The target is a plasmid stabilization protein from the Parcubacteria group.

Target sequence: MRRLLTTPRFDRRLETFLKRHPELTATVHRAMTVLTGERYPANFRTHKLGGILKGCLGASISFEYRIVFVLSPGTICFIDIGTHDEVYR

Starting nanobody, numbered sequentially like the target: EVQLQASGGGLVQAGGSLRLSCAASRSLSYSYIIGWYRQAPGKQRELVASINGPFLTTYPDSVKGRFAISRDNAENTVYLQMNSLKPEDTAVYYCNTENSVGEGFWGQGTQVTVSS

Predicted starting complex, target first:
Amino acid sequence: MRRLLTTPRFDRRLETFLKRHPELTATVHRAMTVLTGERYPANFRTHKLGGILKGCLGASISFEYRIVFVLSPGTICFIDIGTHDEVYR
Amino acid sequence: EVQLQASGGGLVQAGGSLRLSCAASRSLSYSYIIGWYRQAPGKQRELVASINGPFLTTYPDSVKGRFAISRDNAENTVYLQMNSLKPEDTAVYYCNTENSVGEGFWGQGTQVTVSS
């Protein structure tokens, strides 16, 4: 299991996201838990990002929503959460 | 830097429940690991629950299924819900936090006594 880290921006975006979408709390919990592990489900469609997000990975937490993170040895740092357009801009 | 205040201890009958609170002096990033530890007389301090980020929890087998840790960043507070309490759960309970660079901070303890 990787150490879970976040940025201050992610903390605020997560809190706002869960207030707007309380029904997705368990979905986000499962996604963040699985992403700290070694094996990623195919339906997350985890992939490298480019452009201003070079060095980051993106994963689908549902049809509409994405989570952005950075992997390092022993750590995962969550960067952003939101719609595809909000996080991949 | 971070000051922690544990509270909510007391005397409870076996099989009962108790909820401990740990109030932080300031807002804690989800990068902080927050834990509850306990120490009975003559024993080493042991972890009973930890939370990393908003949801990632860990419990030793001795309390798994009976204890639940949670955090409320809006209130700067972490909770330990203790159910199905046993006399062997009697101890001083401490909360601890570890920041993203590994620096640890301890609160004062709160006594939990479980009578048979």

All structures and binding outcomes here were predicted by a model, and none was measured in an assay.

## Candidate 1

Together, Y32->N, N52->Q and E98->R were predicted to be detrimental to binding relative to the starting sequence, which remained the parent. In CDR2, N52 had hydrogen-bonded to the backbone of target L4, while Y32 in CDR1 made no steady contact. The model could not place the mutant reliably. E98 in CDR3 had only grazed target R3, but an arginine there may have introduced charge repulsion.

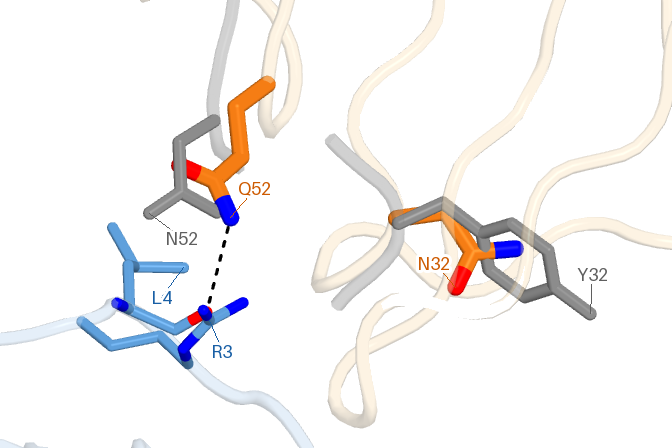
N52->Q and Y32->N near target R3 and L4, with old side chains gray, new ones orange and target residues blue. In every panel, a dashed line is a polar contact in that particular model; some don't hold up in repeat predictions, and the text doesn't count them.

## Candidate 2

Per the model, binding after N52->Q, F55->L and L56->S, all in CDR2, moved upward, and this became the parent sequence. The longer Q52 hydrogen-bonded to the backbone of target R2 as well as L4, and rested against R3 and L4. F55 had contacted target T25 and H29, whereas L55 met H29 and T33. Position 56 stayed peripheral.

Binder Y30 also left target T6 and D11 to hydrogen-bond with H29, which binder P54 now touched too. Glutamine's reach and leucine's smaller size may both have helped.

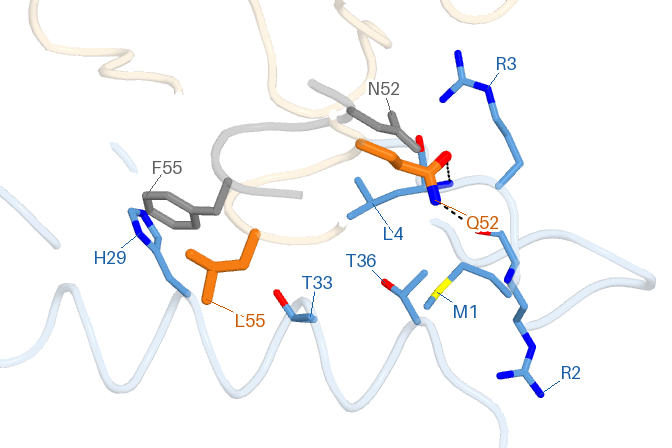
N52->Q and F55->L with target R2, R3, L4, H29 and T33.

## Candidate 3

The binder bearing Q52->E and S100->W badly underperformed the parent sequence in prediction and was dropped. Its placement became uncertain. Glutamate matches glutamine's length but cannot donate hydrogen bonds, which the target backbone may have required. Tryptophan also added bulk in CDR3, where S100 had just brushed target R3 and L5.

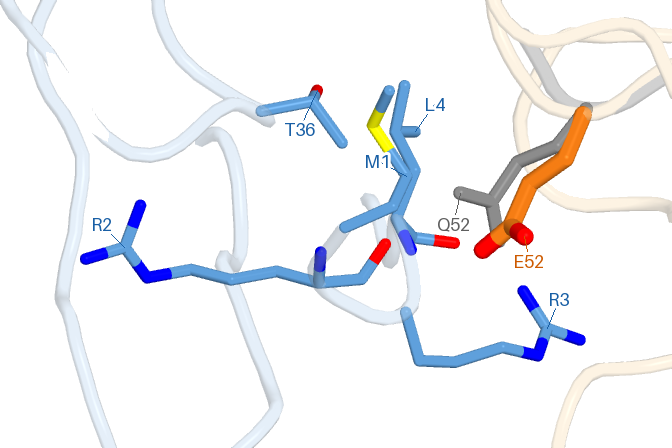
Q52->E overlaid on the parent's pose, near target R2, R3 and L4.

## Candidate 4

With I34->M, Q52->D and S56->L, the predicted result was a large loss of binding, so the parent sequence stayed. No dependable pose emerged. I34, in CDR1, had no steady target contact and S56 had very little. That pointed toward D52, which is shorter than glutamine and lacks its amide donor.

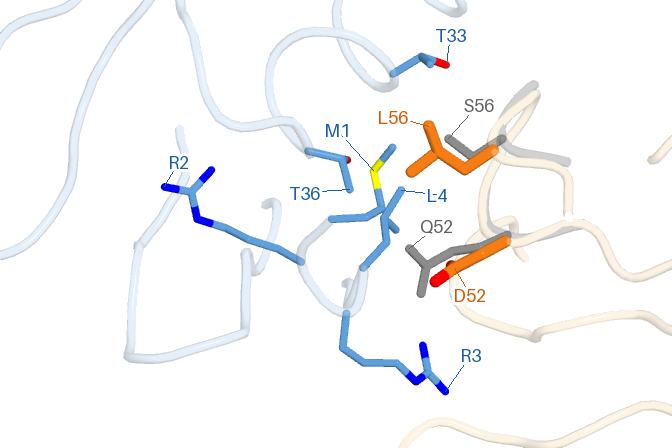
Q52->D and S56->L overlaid on the parent's pose, near target R2, L4 and T33.

## Candidate 5

Y32->N and G104->E were likely beneficial for binding, according to the model, and both entered the parent sequence. Neither position, in CDR1 and CDR3 respectively, touched the target steadily before or after, so contacts did not explain the gain. With N32 and Q52 now both accepted, E98->R became the main suspect in candidate 1, although the backgrounds differed.

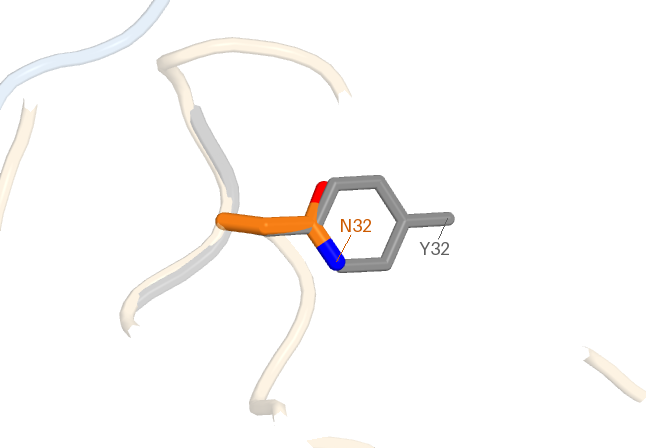
Y32->N, with no target residue close enough to draw.

## Candidate 6

After Y30->S, G53->L and P54->S, modelled binding moved sharply downward, and the mutations were discarded. Y30 in CDR1 had lain against target L14, H29 and M32, a surface that serine is too small to cover. In CDR2, P54 had touched H29 and G53 had skimmed L4. Replacing glycine and proline may also have reshaped that loop, but the model offered no reliable pose to inspect.

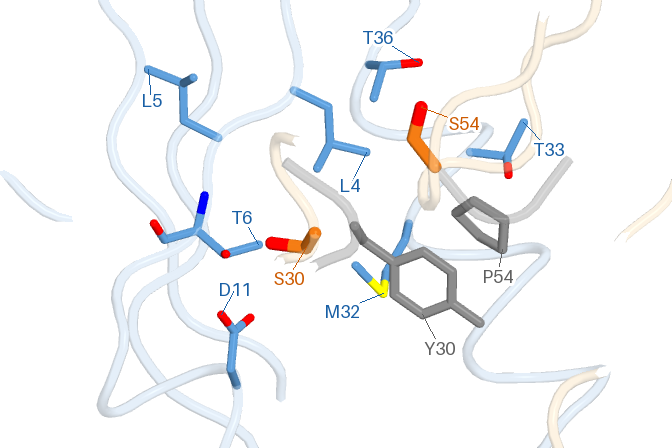
Y30->S and P54->S overlaid on the parent's pose, near target T6, D11 and M32.

## Candidate 7

The binder bearing N32->D, L55->F and S56->L fell far behind the parent sequence in predicted binding and was set aside. D32 stayed out of contact. F55 met target V28, H29 and M32, with a backbone hydrogen bond to H29, and L56 reached L4 and T33.

However, binder Y30 lost its hydrogen bond to H29 and returned to target T6 and D11, while binder S29 lost the hydrogen bonds it had been making to those residues. Extra CDR2 contact seemed to come at CDR1's expense.

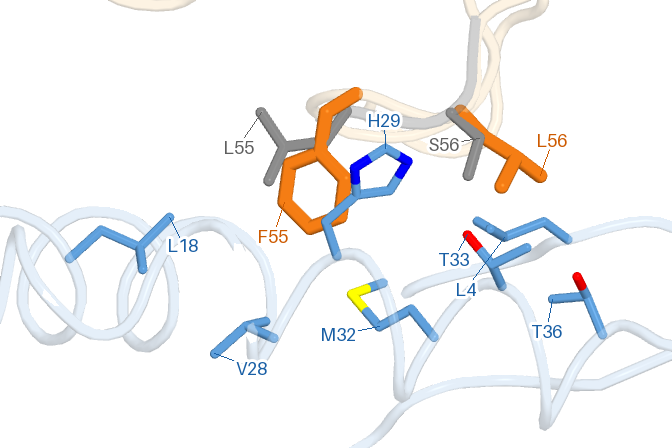
L55->F and S56->L near target L4, V28, H29 and M32, with the parent overlaid on the new pose.

## Candidate 8

Taking on S31->I, N99->E and S100->Y brought a steep computed loss of binding, leaving the parent sequence in place. S31 in CDR1 and N99 in CDR3 had both made backbone hydrogen bonds with target R3, and S31 also touched L5. The mutant had no well-defined position. Such bonds need close approach, which larger side chains may have obstructed.

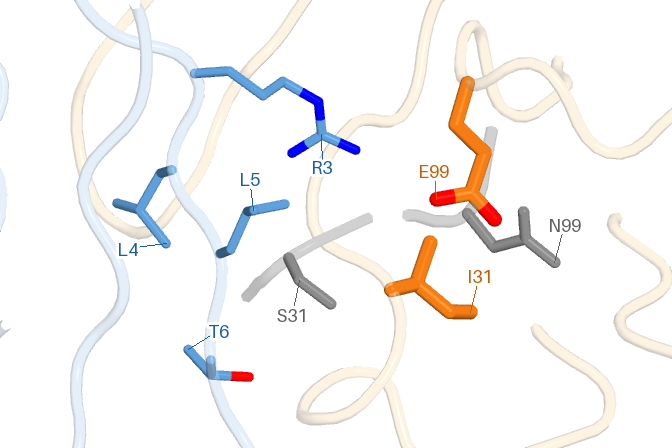
S31->I and N99->E overlaid on the parent's pose, near target R3 and L5.

## Candidate 9

N32->D, P54->L and S100->R were predicted to be strongly detrimental and were not kept. D32 made no steady contact, and R100 only grazed the target. L54 extended beyond proline's contact with target H29 to L14, L18 and V28. Meanwhile binder Y30 left H29 and M32 for D11 and E15. Leucine suited this hydrophobic patch chemically, but may have crowded out the tyrosine.

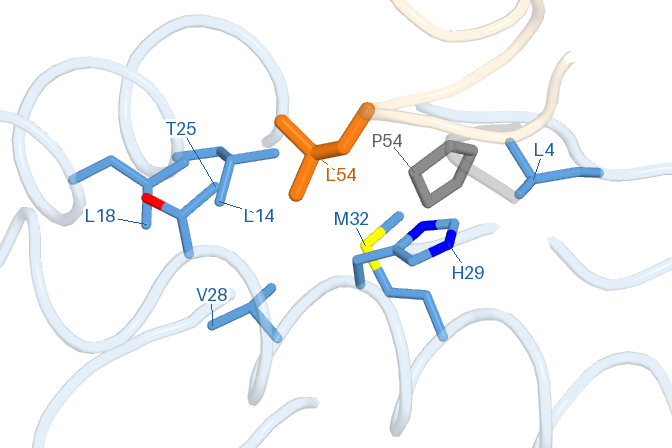
P54->L with target L14, L18, V28 and H29.

## Candidate 10

Per the model, binding after Q52->S, G53->F and P54->L moved far downward, so the parent sequence was retained. The binding arrangement was unresolved. Serine probably could not span the target backbone from R2 to L4 as glutamine had, and two bulky residues replaced the compact glycine and proline near target L4 and H29.

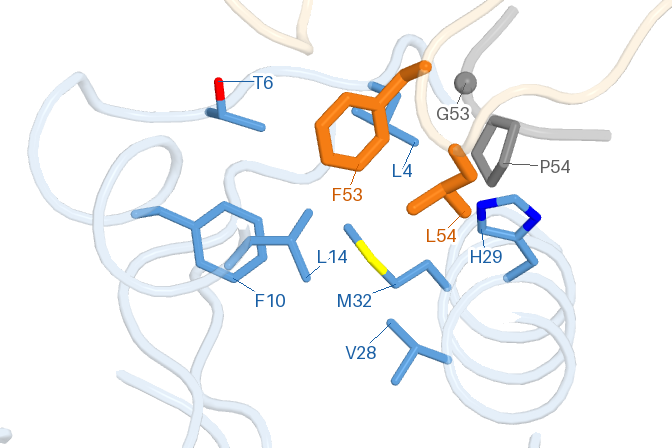
P54->L and G53->F with target L4, F10, L14 and H29.

## Candidate 11

The binder bearing Y30->L, I33->N and L55->N did much worse than the parent sequence in the model and was abandoned. It could not be docked with confidence. Leucine lacks the hydroxyl that Y30 could offer target H29. The asparagines put polar groups where I33 in CDR1 had leaned on target R3 and L55 on H29 and T33, plausibly weakening both contacts.

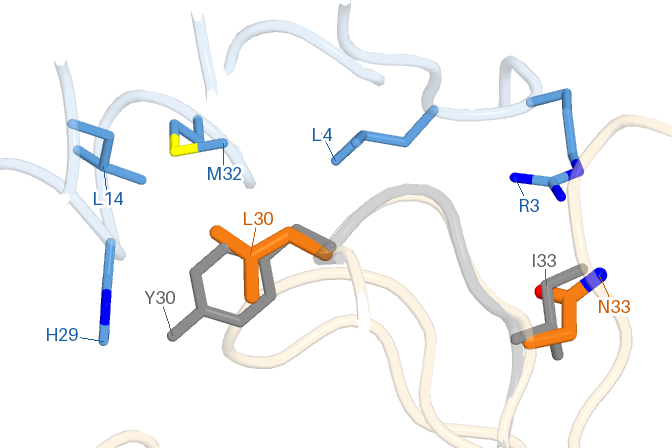
Y30->L and I33->N overlaid on the parent's pose, near target R3, L14, H29 and M32.

## Candidate 12

Q52->D with S56->L produced a large predicted loss of binding, and neither was carried forward. As in candidate 4, the pose was uncertain, so I34->M had not been needed for that result. L56 had allowed a defined pose in the starting design and candidate 7, making the loss of Q52's bonds to the target backbone the likelier cause.

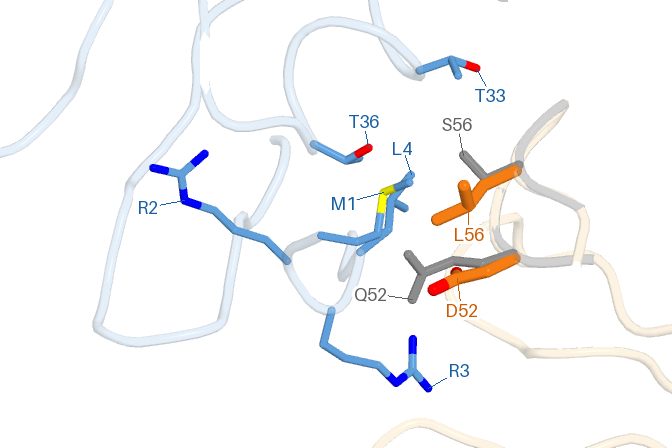
Q52->D and S56->L overlaid on the parent's pose, beside target R2, R3, L4 and T33.

## Candidate 13

S29->R, Y30->Q and S31->R, all in CDR1, were computed to be very harmful to binding and were rejected. The model settled on no clear placement. Long arginines replaced the serines that had fitted against target T6 and D11 on one side and R3 and L5 on the other, and R31 may have repelled R3. Glutamine also removed the aromatic ring that had faced target L14, H29 and M32.

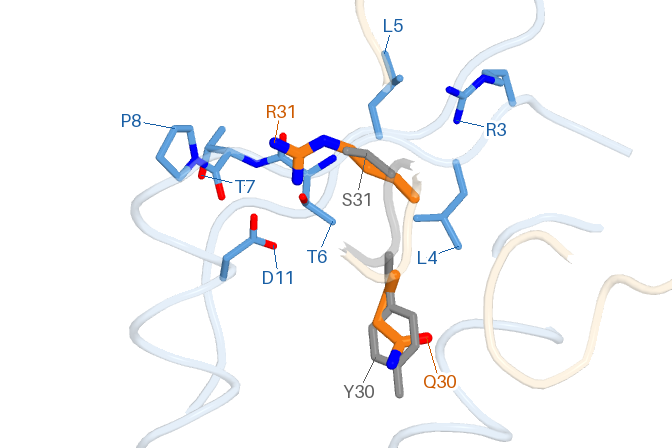
Y30->Q and S31->R overlaid on the parent's pose, near target R3, L5, T6 and D11.

## Candidate 14

After Q52->N, L55->F and T58->N in CDR2, predicted binding dropped steeply, and the parent sequence stood. N52 kept the backbone hydrogen bond to target L4 but no longer reached R2. F55 spread over target T25, V28, H29 and M32, while position 58 remained out of contact.

As in candidate 7, binder Y30 returned to target T6 and D11, and both it and S29 lost their earlier hydrogen bonds. F55, the shared mutation, may have driven that rearrangement.

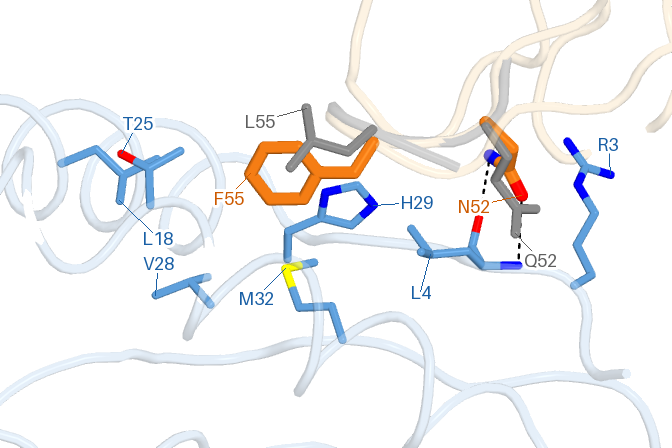
L55->F and Q52->N near target L4, T25, H29 and M32, with the parent overlaid on the new pose.

## Candidate 15

The binder bearing P54->T and S100->T trailed the parent sequence by a wide predicted margin and was not adopted. These modest substitutions left no trustworthy pose. Proline may have mattered for holding CDR2 in shape as well as for touching target H29, though branching at position 100, near target R3 and L5, could also have contributed.

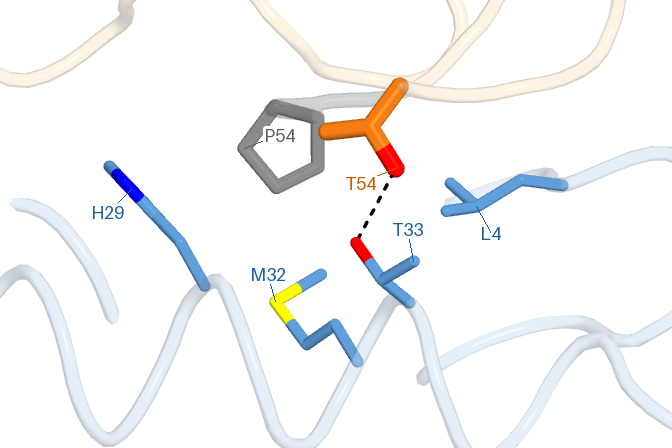
P54->T with target L4, H29, M32 and T33.

## Candidate 16

With I34->M, T58->S and V101->R, the predicted result was an improvement in binding, and this became the parent sequence. The mutations fell in CDR1, CDR2 and CDR3 respectively, and none of these positions contacted the target steadily before or after. An indirect effect on the loops was possible, but the contacts gave no explanation.

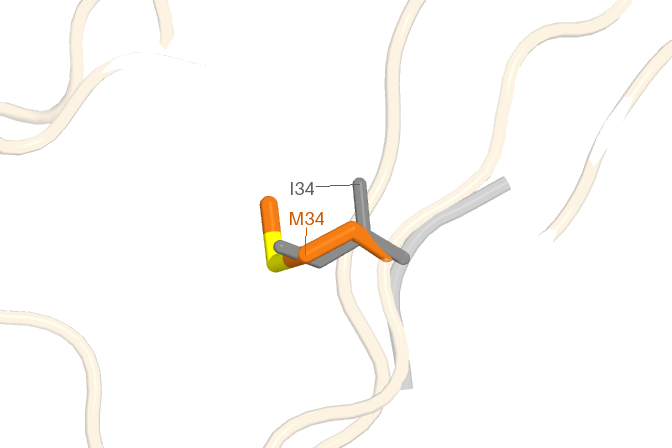
I34->M, with no target residue near enough to show.

## Candidate 17

Q52->P and N99->W were likely very detrimental to binding, by the model's estimate, and the parent sequence was kept. The mutant had no convincing pose. Proline removed the amide that had bonded to the backbone of target R2 and L4, while tryptophan may have disturbed the backbone hydrogen bond between position 99 and target R3.

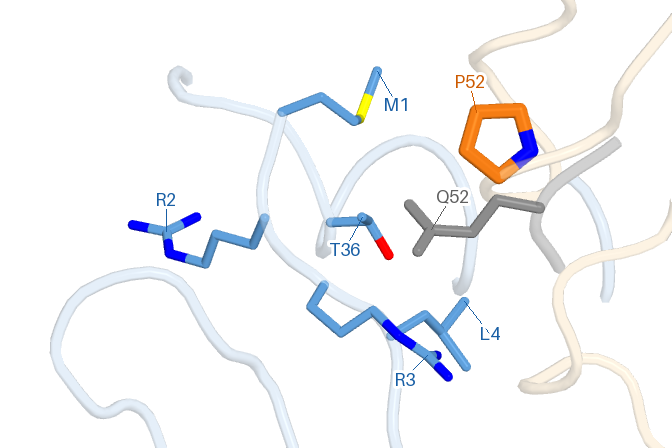
Q52->P overlaid on the parent's pose, near target R2, R3 and L4.

## What this target wants

Candidate 16 was the best design, with far better predicted binding than the start and a moderately confident interface. It carried Y32->N, I34->M, N52->Q, F55->L, L56->S, T58->S, V101->R and G104->E.

Final sequence: EVQLQASGGGLVQAGGSLRLSCAASRSLSYSNIMGWYRQAPGKQRELVASIQGPLSTSYPDSVKGRFAISRDNAENTVYLQMNSLKPEDTAVYYCNTENSRGEEFWGQGTQVTVSS

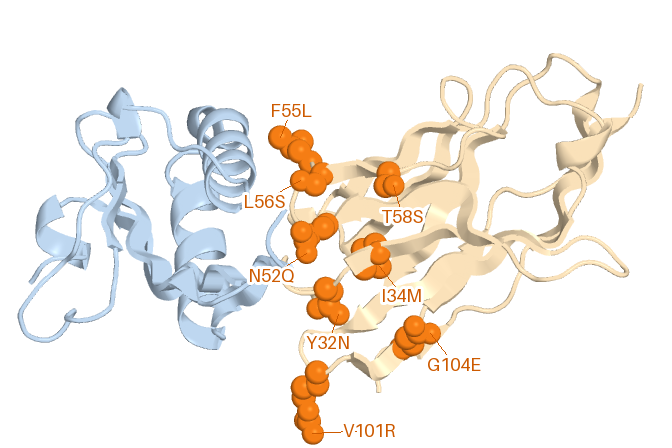
The final complex, with the target pale blue, the binder pale orange and side chains that differ from the start as orange spheres.

Mutations always came in groups, so preferences at single positions are inferences. Along the target's N-terminal stretch, the predictions favor glutamine at binder position 52, long enough to hydrogen-bond with the backbone of both R2 and L4. They also favor keeping the small S31 and N99 for backbone bonds with target R3, the hydrophobic I33 against R3, and S29 for bonding to target T6 and D11.

On the target's helices, they favor binder Y30 lying against L14, H29 and M32 and hydrogen-bonding to H29. Beside it belong a compact G53 and P54, and a medium-sized hydrophobic L55 against target H29 and T33.

The predictions argue against acidic, short or proline residues at binder position 52, and against losing Y30 or enlarging the residues near target R3. They also disfavor extra bulk at 54 or 55, where added contacts repeatedly coincided with Y30 losing its hydrogen bond to target H29.